Interviewer: The target is thioredoxin from Actinomycetes, possibly a single domain of it: MVEITLITKPGCHLCDDARPIVERVVAGFDQATLTELSILDDPALAERYSDDIPVVLIDGRQHSAWRVDEAKLTDRIRTRLGA

The starting design is an 89-residue minibinder: SEESEDIAFELLRLIRKRNGREVERVLRRLGISYSPYYKDRIIYKVMARLQDYFFDNLDEAIEKYAIFRANPELIDGFLEEKIREVLSQ

Where do they meet?

Designer: Every structure and outcome here is computed, and none is measured in an assay. The site includes the target's strand from Arg61 to Ala65, its loop residues Trp66 and Arg67, and nearby helices bearing charged side chains. The binder's first helix lies against the strand and reaches the target's Asp51 and Asp52, while its second helix covers the loop. Each candidate mutates the best binder so far, the reference, and is compared with it.

Interviewer: What happens with N19A and A48V?

Designer: Binder Asn19, in the first helix, has no lasting target contact, and Ala48, in the second, rests against target Arg67. Predicted affinity is much higher, so this becomes the reference. Ala19 makes no steady contact, Val48 still meets Arg67, and binder Tyr44 now touches that arginine too. Binder Glu2 gains a salt bridge to target Arg80, though some contacts elsewhere disappear. Valine may fill space better and alanine may stabilize the helix, but their effects cannot be separated.

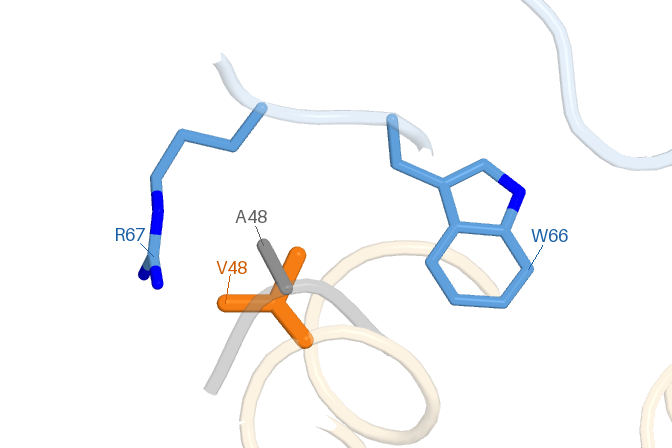
A48V beside target Trp66 and Arg67, with the old side chain gray, the new one orange and target residues blue. Each close-up shows one of several predicted models, with close polar atoms joined by dashes; the description keeps to bonds found in a majority of the models.

Interviewer: And F9L with D52Y?

Designer: Binder Phe9, in the first helix, lies across target Gln62, His63 and Ser64. The binder's Asp52 pairs with target Arg67 and Lys72. The calculation strongly disfavors this candidate. It yields no reliable bound arrangement, so losing the ring or the charge pairs is only a possible explanation.

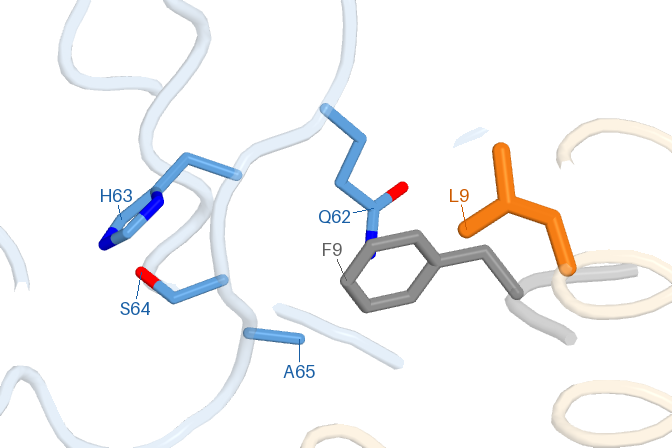
F9L with target Gln62 through Ala65.

Interviewer: What about F9Q alone?

Designer: This replaces the same ring on the target's strand, and it comes out far behind in the prediction. Glutamine touches target Gln62 and hydrogen bonds to it and to the His63 backbone, but no longer covers Ser64. Those bonds apparently cannot make up for a flat, rigid ring.

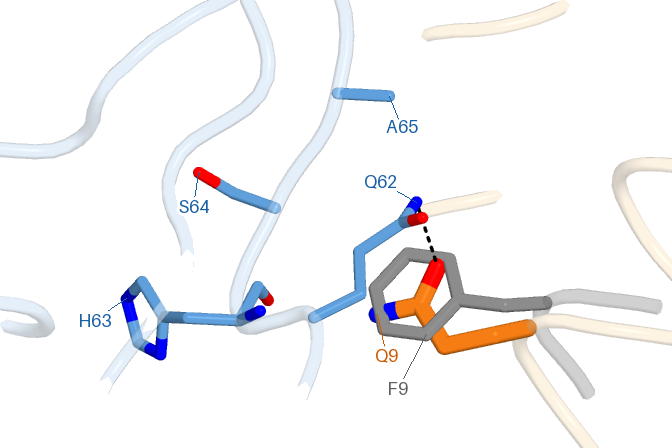
F9Q beside target Gln62, His63, Ser64 and Ala65.

Interviewer: How do E24A and E63R fare?

Designer: These glutamates, in the binder's first and third helices, have no steady target partner. The pair is predicted to be tolerated, and the reference stays. Neither replacement engages the target, which probably explains why the charge change matters so little.

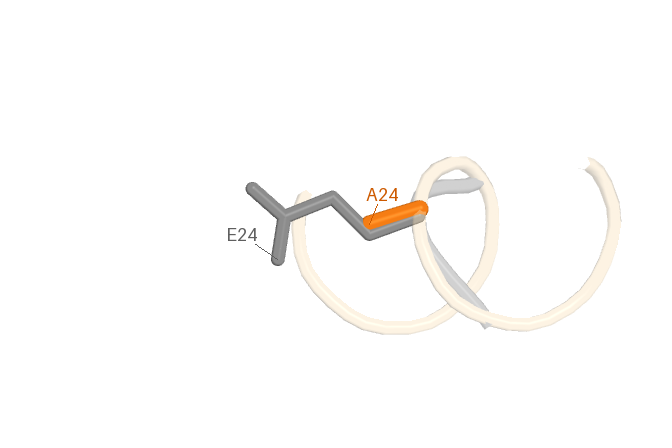
E24A, with no target residue close enough to draw.

Interviewer: What of R16I with Y44S?

Designer: Binder Arg16 hydrogen bonds to the backbone of target Asp51 and leans on Asp51 and Trp66. Binder Tyr44, in the second helix, touches target Leu14, Trp66 and Arg67. Predicted affinity is much lower, and the binder cannot be placed with confidence. Shortening both side chains plausibly leaves the tryptophan poorly enclosed.

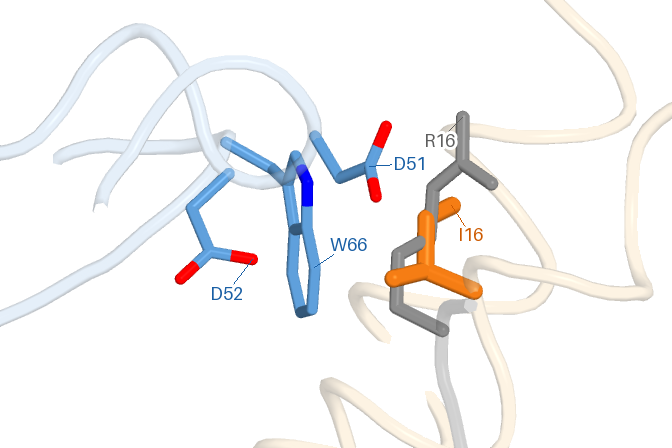
R16I with target Asp51, Asp52 and Trp66.

Interviewer: And S33R?

Designer: Ser33 sits in a binder loop without stable target contact. The candidate is level with the reference by the score and is not kept. Arginine finds no target partner either.

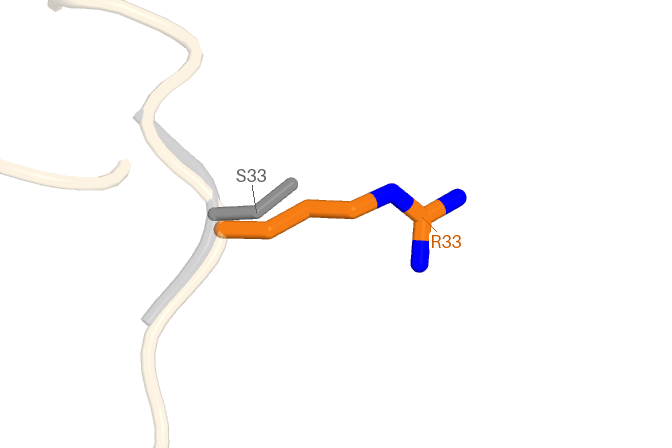
S33R, with no target residue within drawing range.

Interviewer: What does F55L do?

Designer: Phe55, in the binder's second helix, makes no persistent target contact. The mutation is predicted to be advantageous and joins N19A and A48V in the reference. Leu55 also stays off the target, while binder Arg13 now settles against target Arg48. A small adjustment of the helices is conceivable, but direct contacts do not explain the gain.

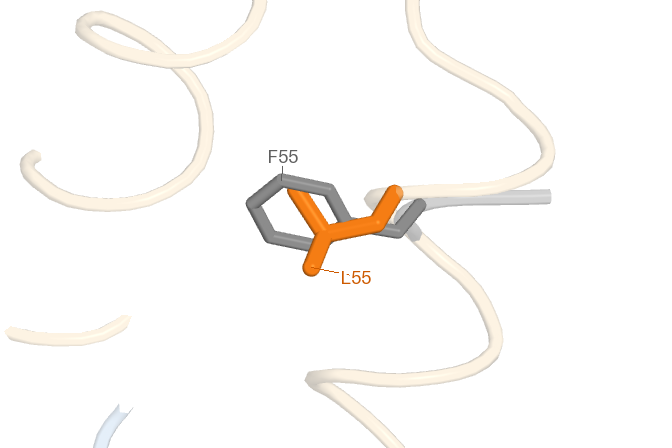
F55L, with no target residue near enough to show.

Interviewer: Suppose E2A is combined with F9Q?

Designer: Binder Glu2, at the start of the first helix, forms salt bridges with target Arg61 and Arg80, and binder Phe9 covers the strand. This candidate is far inferior by the score. Ala2 offers only a backbone hydrogen bond to Arg61, and Gln9 repeats its earlier contacts. Since F9Q is already damaging alone, the cost of E2A remains unclear.

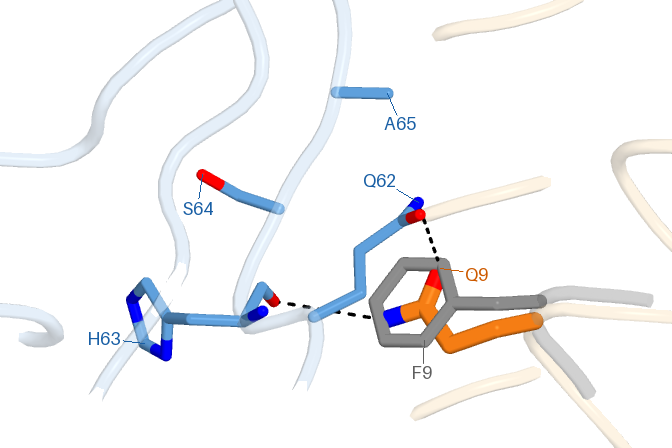
F9Q against target Gln62 through Ala65.

Interviewer: How about F9T?

Designer: Threonine replaces the ring spanning target Gln62 to Ser64, and it is predicted to be very damaging. Thr9 reaches only Gln62. Binder Glu10 also loses a salt bridge to target Arg48, and binder Arg13 loses its hydrogen bond to that residue's backbone. A short, branched side chain seems to cover too little of the strand.

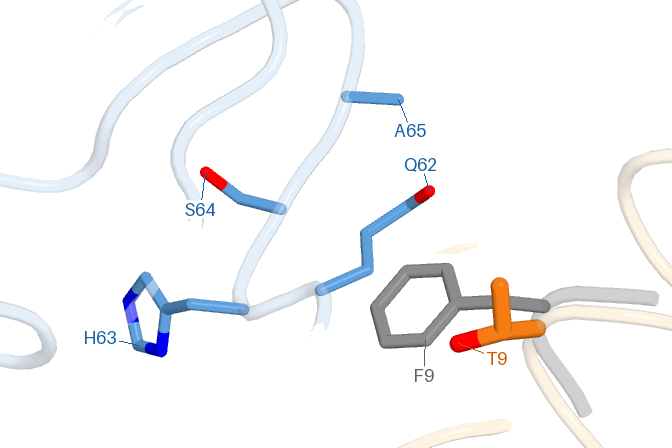
F9T next to target Gln62, His63, Ser64 and Ala65.

Interviewer: And F9H?

Designer: The same phenylalanine contacts are at stake. Predicted affinity is about unchanged, so the reference keeps Phe9. Histidine rests on target Gln62 and hydrogen bonds to its side chain and to the backbones of Gln62 and His63. Glutamine makes similar bonds yet fares much worse, which suggests that a flat aromatic ring matters here, even a polar one.

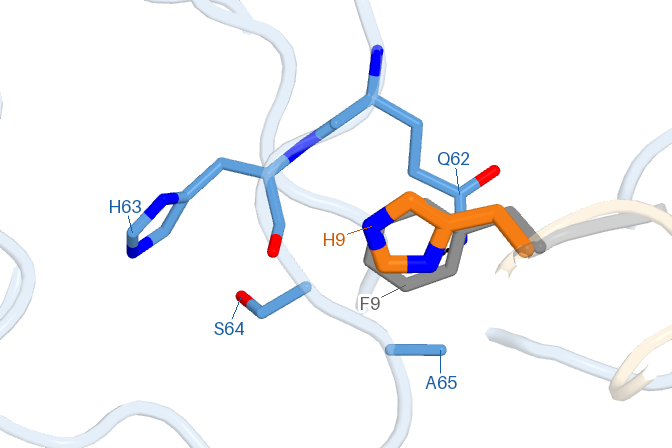
F9H alongside target Gln62 through Ala65.

Interviewer: What comes of E2S with M47Y?

Designer: Binder Glu2 pairs with target Arg61 and Arg80, while Met47, in the binder's second helix, lies against target Trp66. The pair is heavily disfavored by the calculation. Ser2 has just a backbone hydrogen bond to Arg61. Tyr47 touches target Ala65 and Trp66, and the tryptophan gains binder Ile43 as a neighbor while losing binder Gln51. Lost charge pairing, crowding by tyrosine, or both could be responsible.

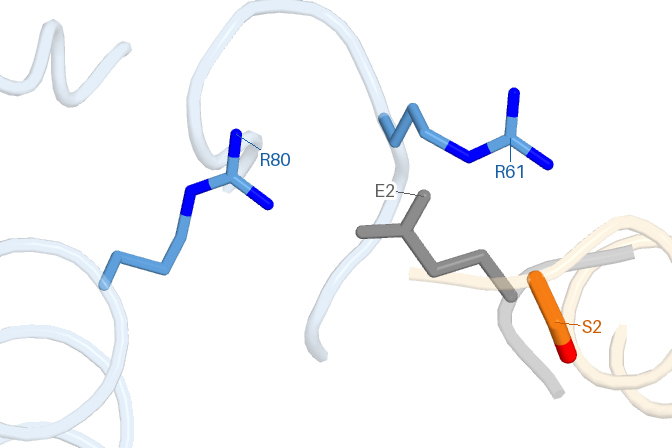
E2S with target Arg61 and Arg80.

Interviewer: What about D6E and Q51E?

Designer: Binder Asp6 forms a salt bridge with target Arg61. Binder Gln51, in the second helix, hydrogen bonds to the backbone of target Ala65 and touches Trp66. The candidate comes out behind in the prediction. Glu51 keeps those contacts and adds a salt bridge to target Arg67, but Glu6 only grazes target Arg48 and Arg61. The longer acid may fit poorly at position 6, although neither mutation is isolated.

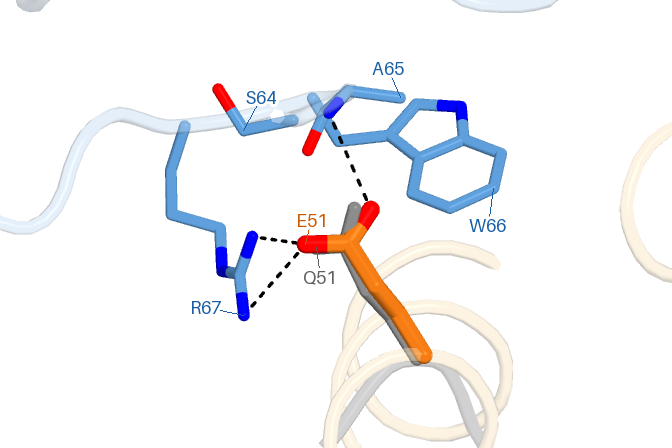
Q51E beside target Ser64 through Arg67.

Interviewer: And E5T with L12R?

Designer: In the binder's first helix, Glu5 pairs with target Arg76, and Leu12 brushes target Trp66. Predicted affinity is far lower. Thr5 loses the salt bridge and scarcely reaches target Gln62. Arg12 pairs with target Asp52 and contacts Ala65 and Trp66, but binder Arg13 and Arg16 lose their hydrogen bonds to the target backbone. The added arginine may displace its neighbors, on top of any cost at position 5.

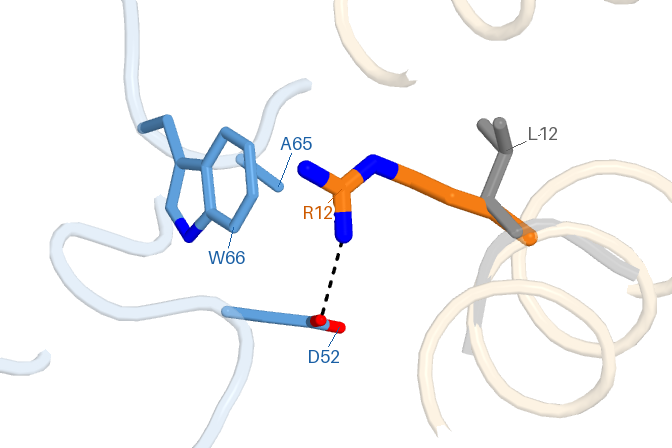
L12R with target Asp52, Ala65 and Trp66.

Interviewer: How does E5D with R16L compare?

Designer: Binder Glu5 reaches target Arg76, and binder Arg16 bonds to the target's Asp51 backbone beside Trp66. Together the mutations are predicted to be highly damaging. Asp5 hardly reaches Arg76, while Leu16 still touches Asp51 and Trp66 but has no side-chain hydrogen bond donor. Polar contacts with target Arg48 also disappear. Reach at position 5 and hydrogen bonding at position 16 may both matter.

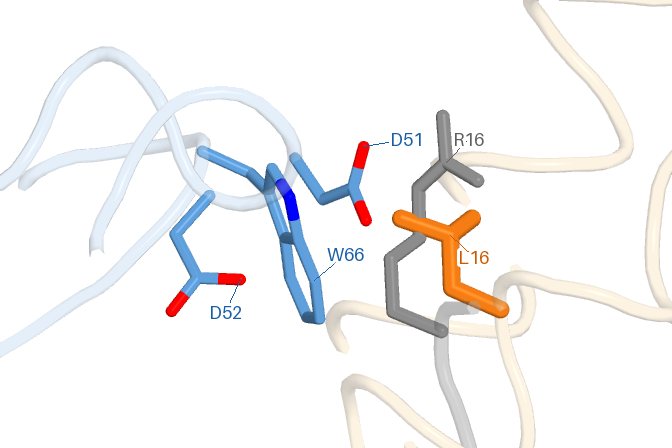
R16L near target Asp51, Asp52 and Trp66.

Interviewer: What if F9Q comes with Q51M?

Designer: Binder Phe9 covers target Gln62 to Ser64, and binder Gln51 bonds to the target's Ala65 backbone. By the score, this is greatly inferior. Gln9 makes its familiar polar contacts, and Met51 lies against target Ala65 and Trp66 without the hydrogen bond. Losing the ring could suffice to explain this, so methionine's own effect is uncertain.

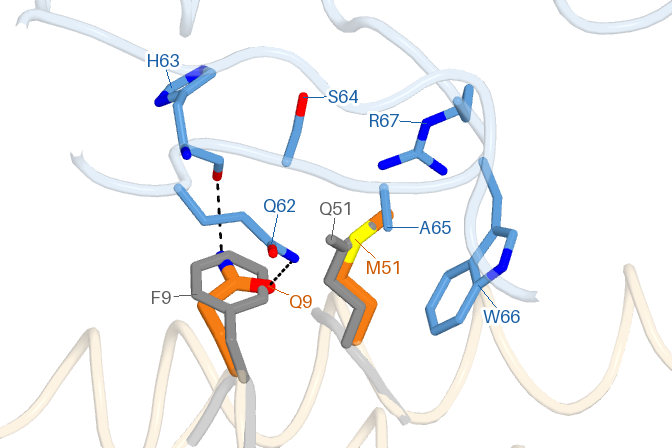
F9Q and Q51M along target Gln62 through Arg67.

Interviewer: And E3D?

Designer: Glu3, in the binder's first helix, only skims target Arg61. The calculation favors neither version, and the reference stands. Asp3 does form a salt bridge with Arg61, which perhaps adds little because binder Glu2 and Asp6 already pair with it.

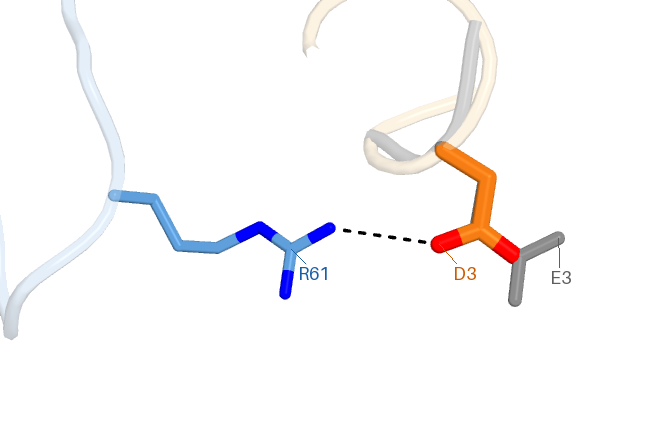
E3D beside target Arg61.

Interviewer: What happens with R13K and Y44D?

Designer: Binder Arg13 lies against target Arg48, despite their like charges, and Tyr49. It pairs with target Asp52 and hydrogen bonds to Gln62 and the Arg48 backbone. Binder Tyr44 spans target Leu14, Trp66 and Arg67. This candidate finishes far behind in the prediction. Lys13 retains only the salt bridge and backbone bond, Asp44 touches only Leu14, and binder Asp52 loses its pairing with Arg67. Both replacements cover less surface, so either could contribute.

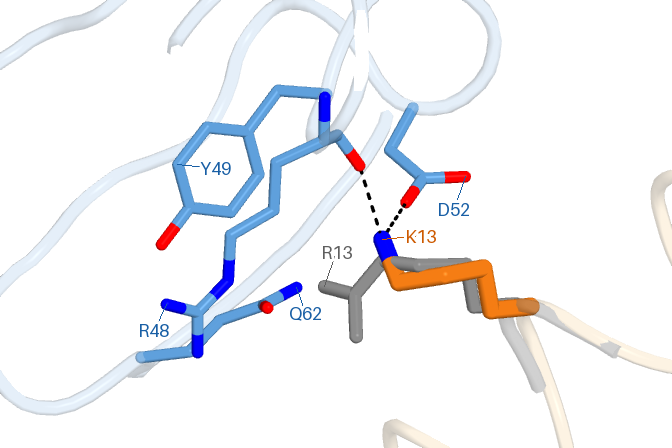
R13K among target Arg48, Tyr49, Asp52 and Gln62.

Interviewer: What about S88A?

Designer: Ser88, in the binder's fourth helix, has no regular target contact. The mutation is predicted to be tolerated, with no gain, and is not carried forward. Alanine likewise stays off the interface.

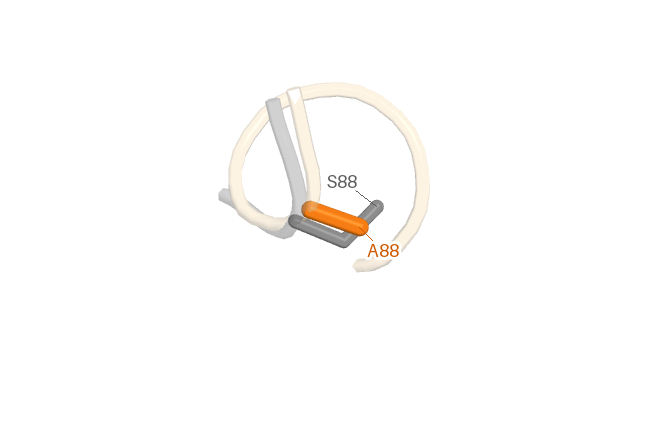
S88A, with no target residue close enough to appear.

Interviewer: Which design is best overall?

Designer: The one carrying N19A, A48V and F55L, with a confidently modelled interface and much higher predicted affinity than the start: SEESEDIAFELLRLIRKRAGREVERVLRRLGISYSPYYKDRIIYKVMVRLQDYFLDNLDEAIEKYAIFRANPELIDGFLEEKIREVLSQ

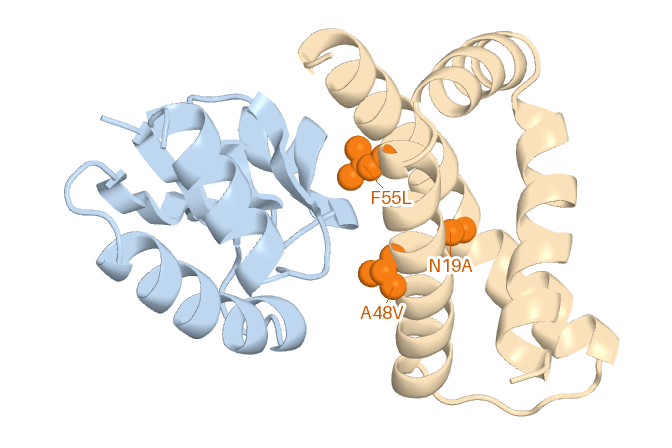
The whole final complex, with the target pale blue, the binder pale orange and side chains that differ from the start as orange spheres.

Interviewer: So what does this target want from a binder?

Designer: Most clearly, the predictions favor an aromatic ring at binder position 9, phenylalanine or histidine, against the target's strand. Glutamine and threonine are strongly disfavored there. They also favor leucine at binder position 55, and Ala19 with Val48 as a pair, so positions outside the interface deserve attention.

The other preferences are less certain because they rest on paired mutations. Around target Trp66 and Arg67, the predictions favor keeping the binder's aromatic Tyr44, flexible nonpolar Met47 and hydrogen-bonding Gln51. They favor arginines at binder positions 13 and 16, which combine packing with bonds to the target backbone. The binder's acidic Glu2, Glu5, Asp6 and Asp52 meet the target's positive charges, and length appears to matter along with charge.

The predictions argue against trimming these side chains or crowding larger ones in beside target Trp66. An extra salt bridge or hydrogen bond does not by itself raise predicted affinity, especially when existing contacts are lost along the way.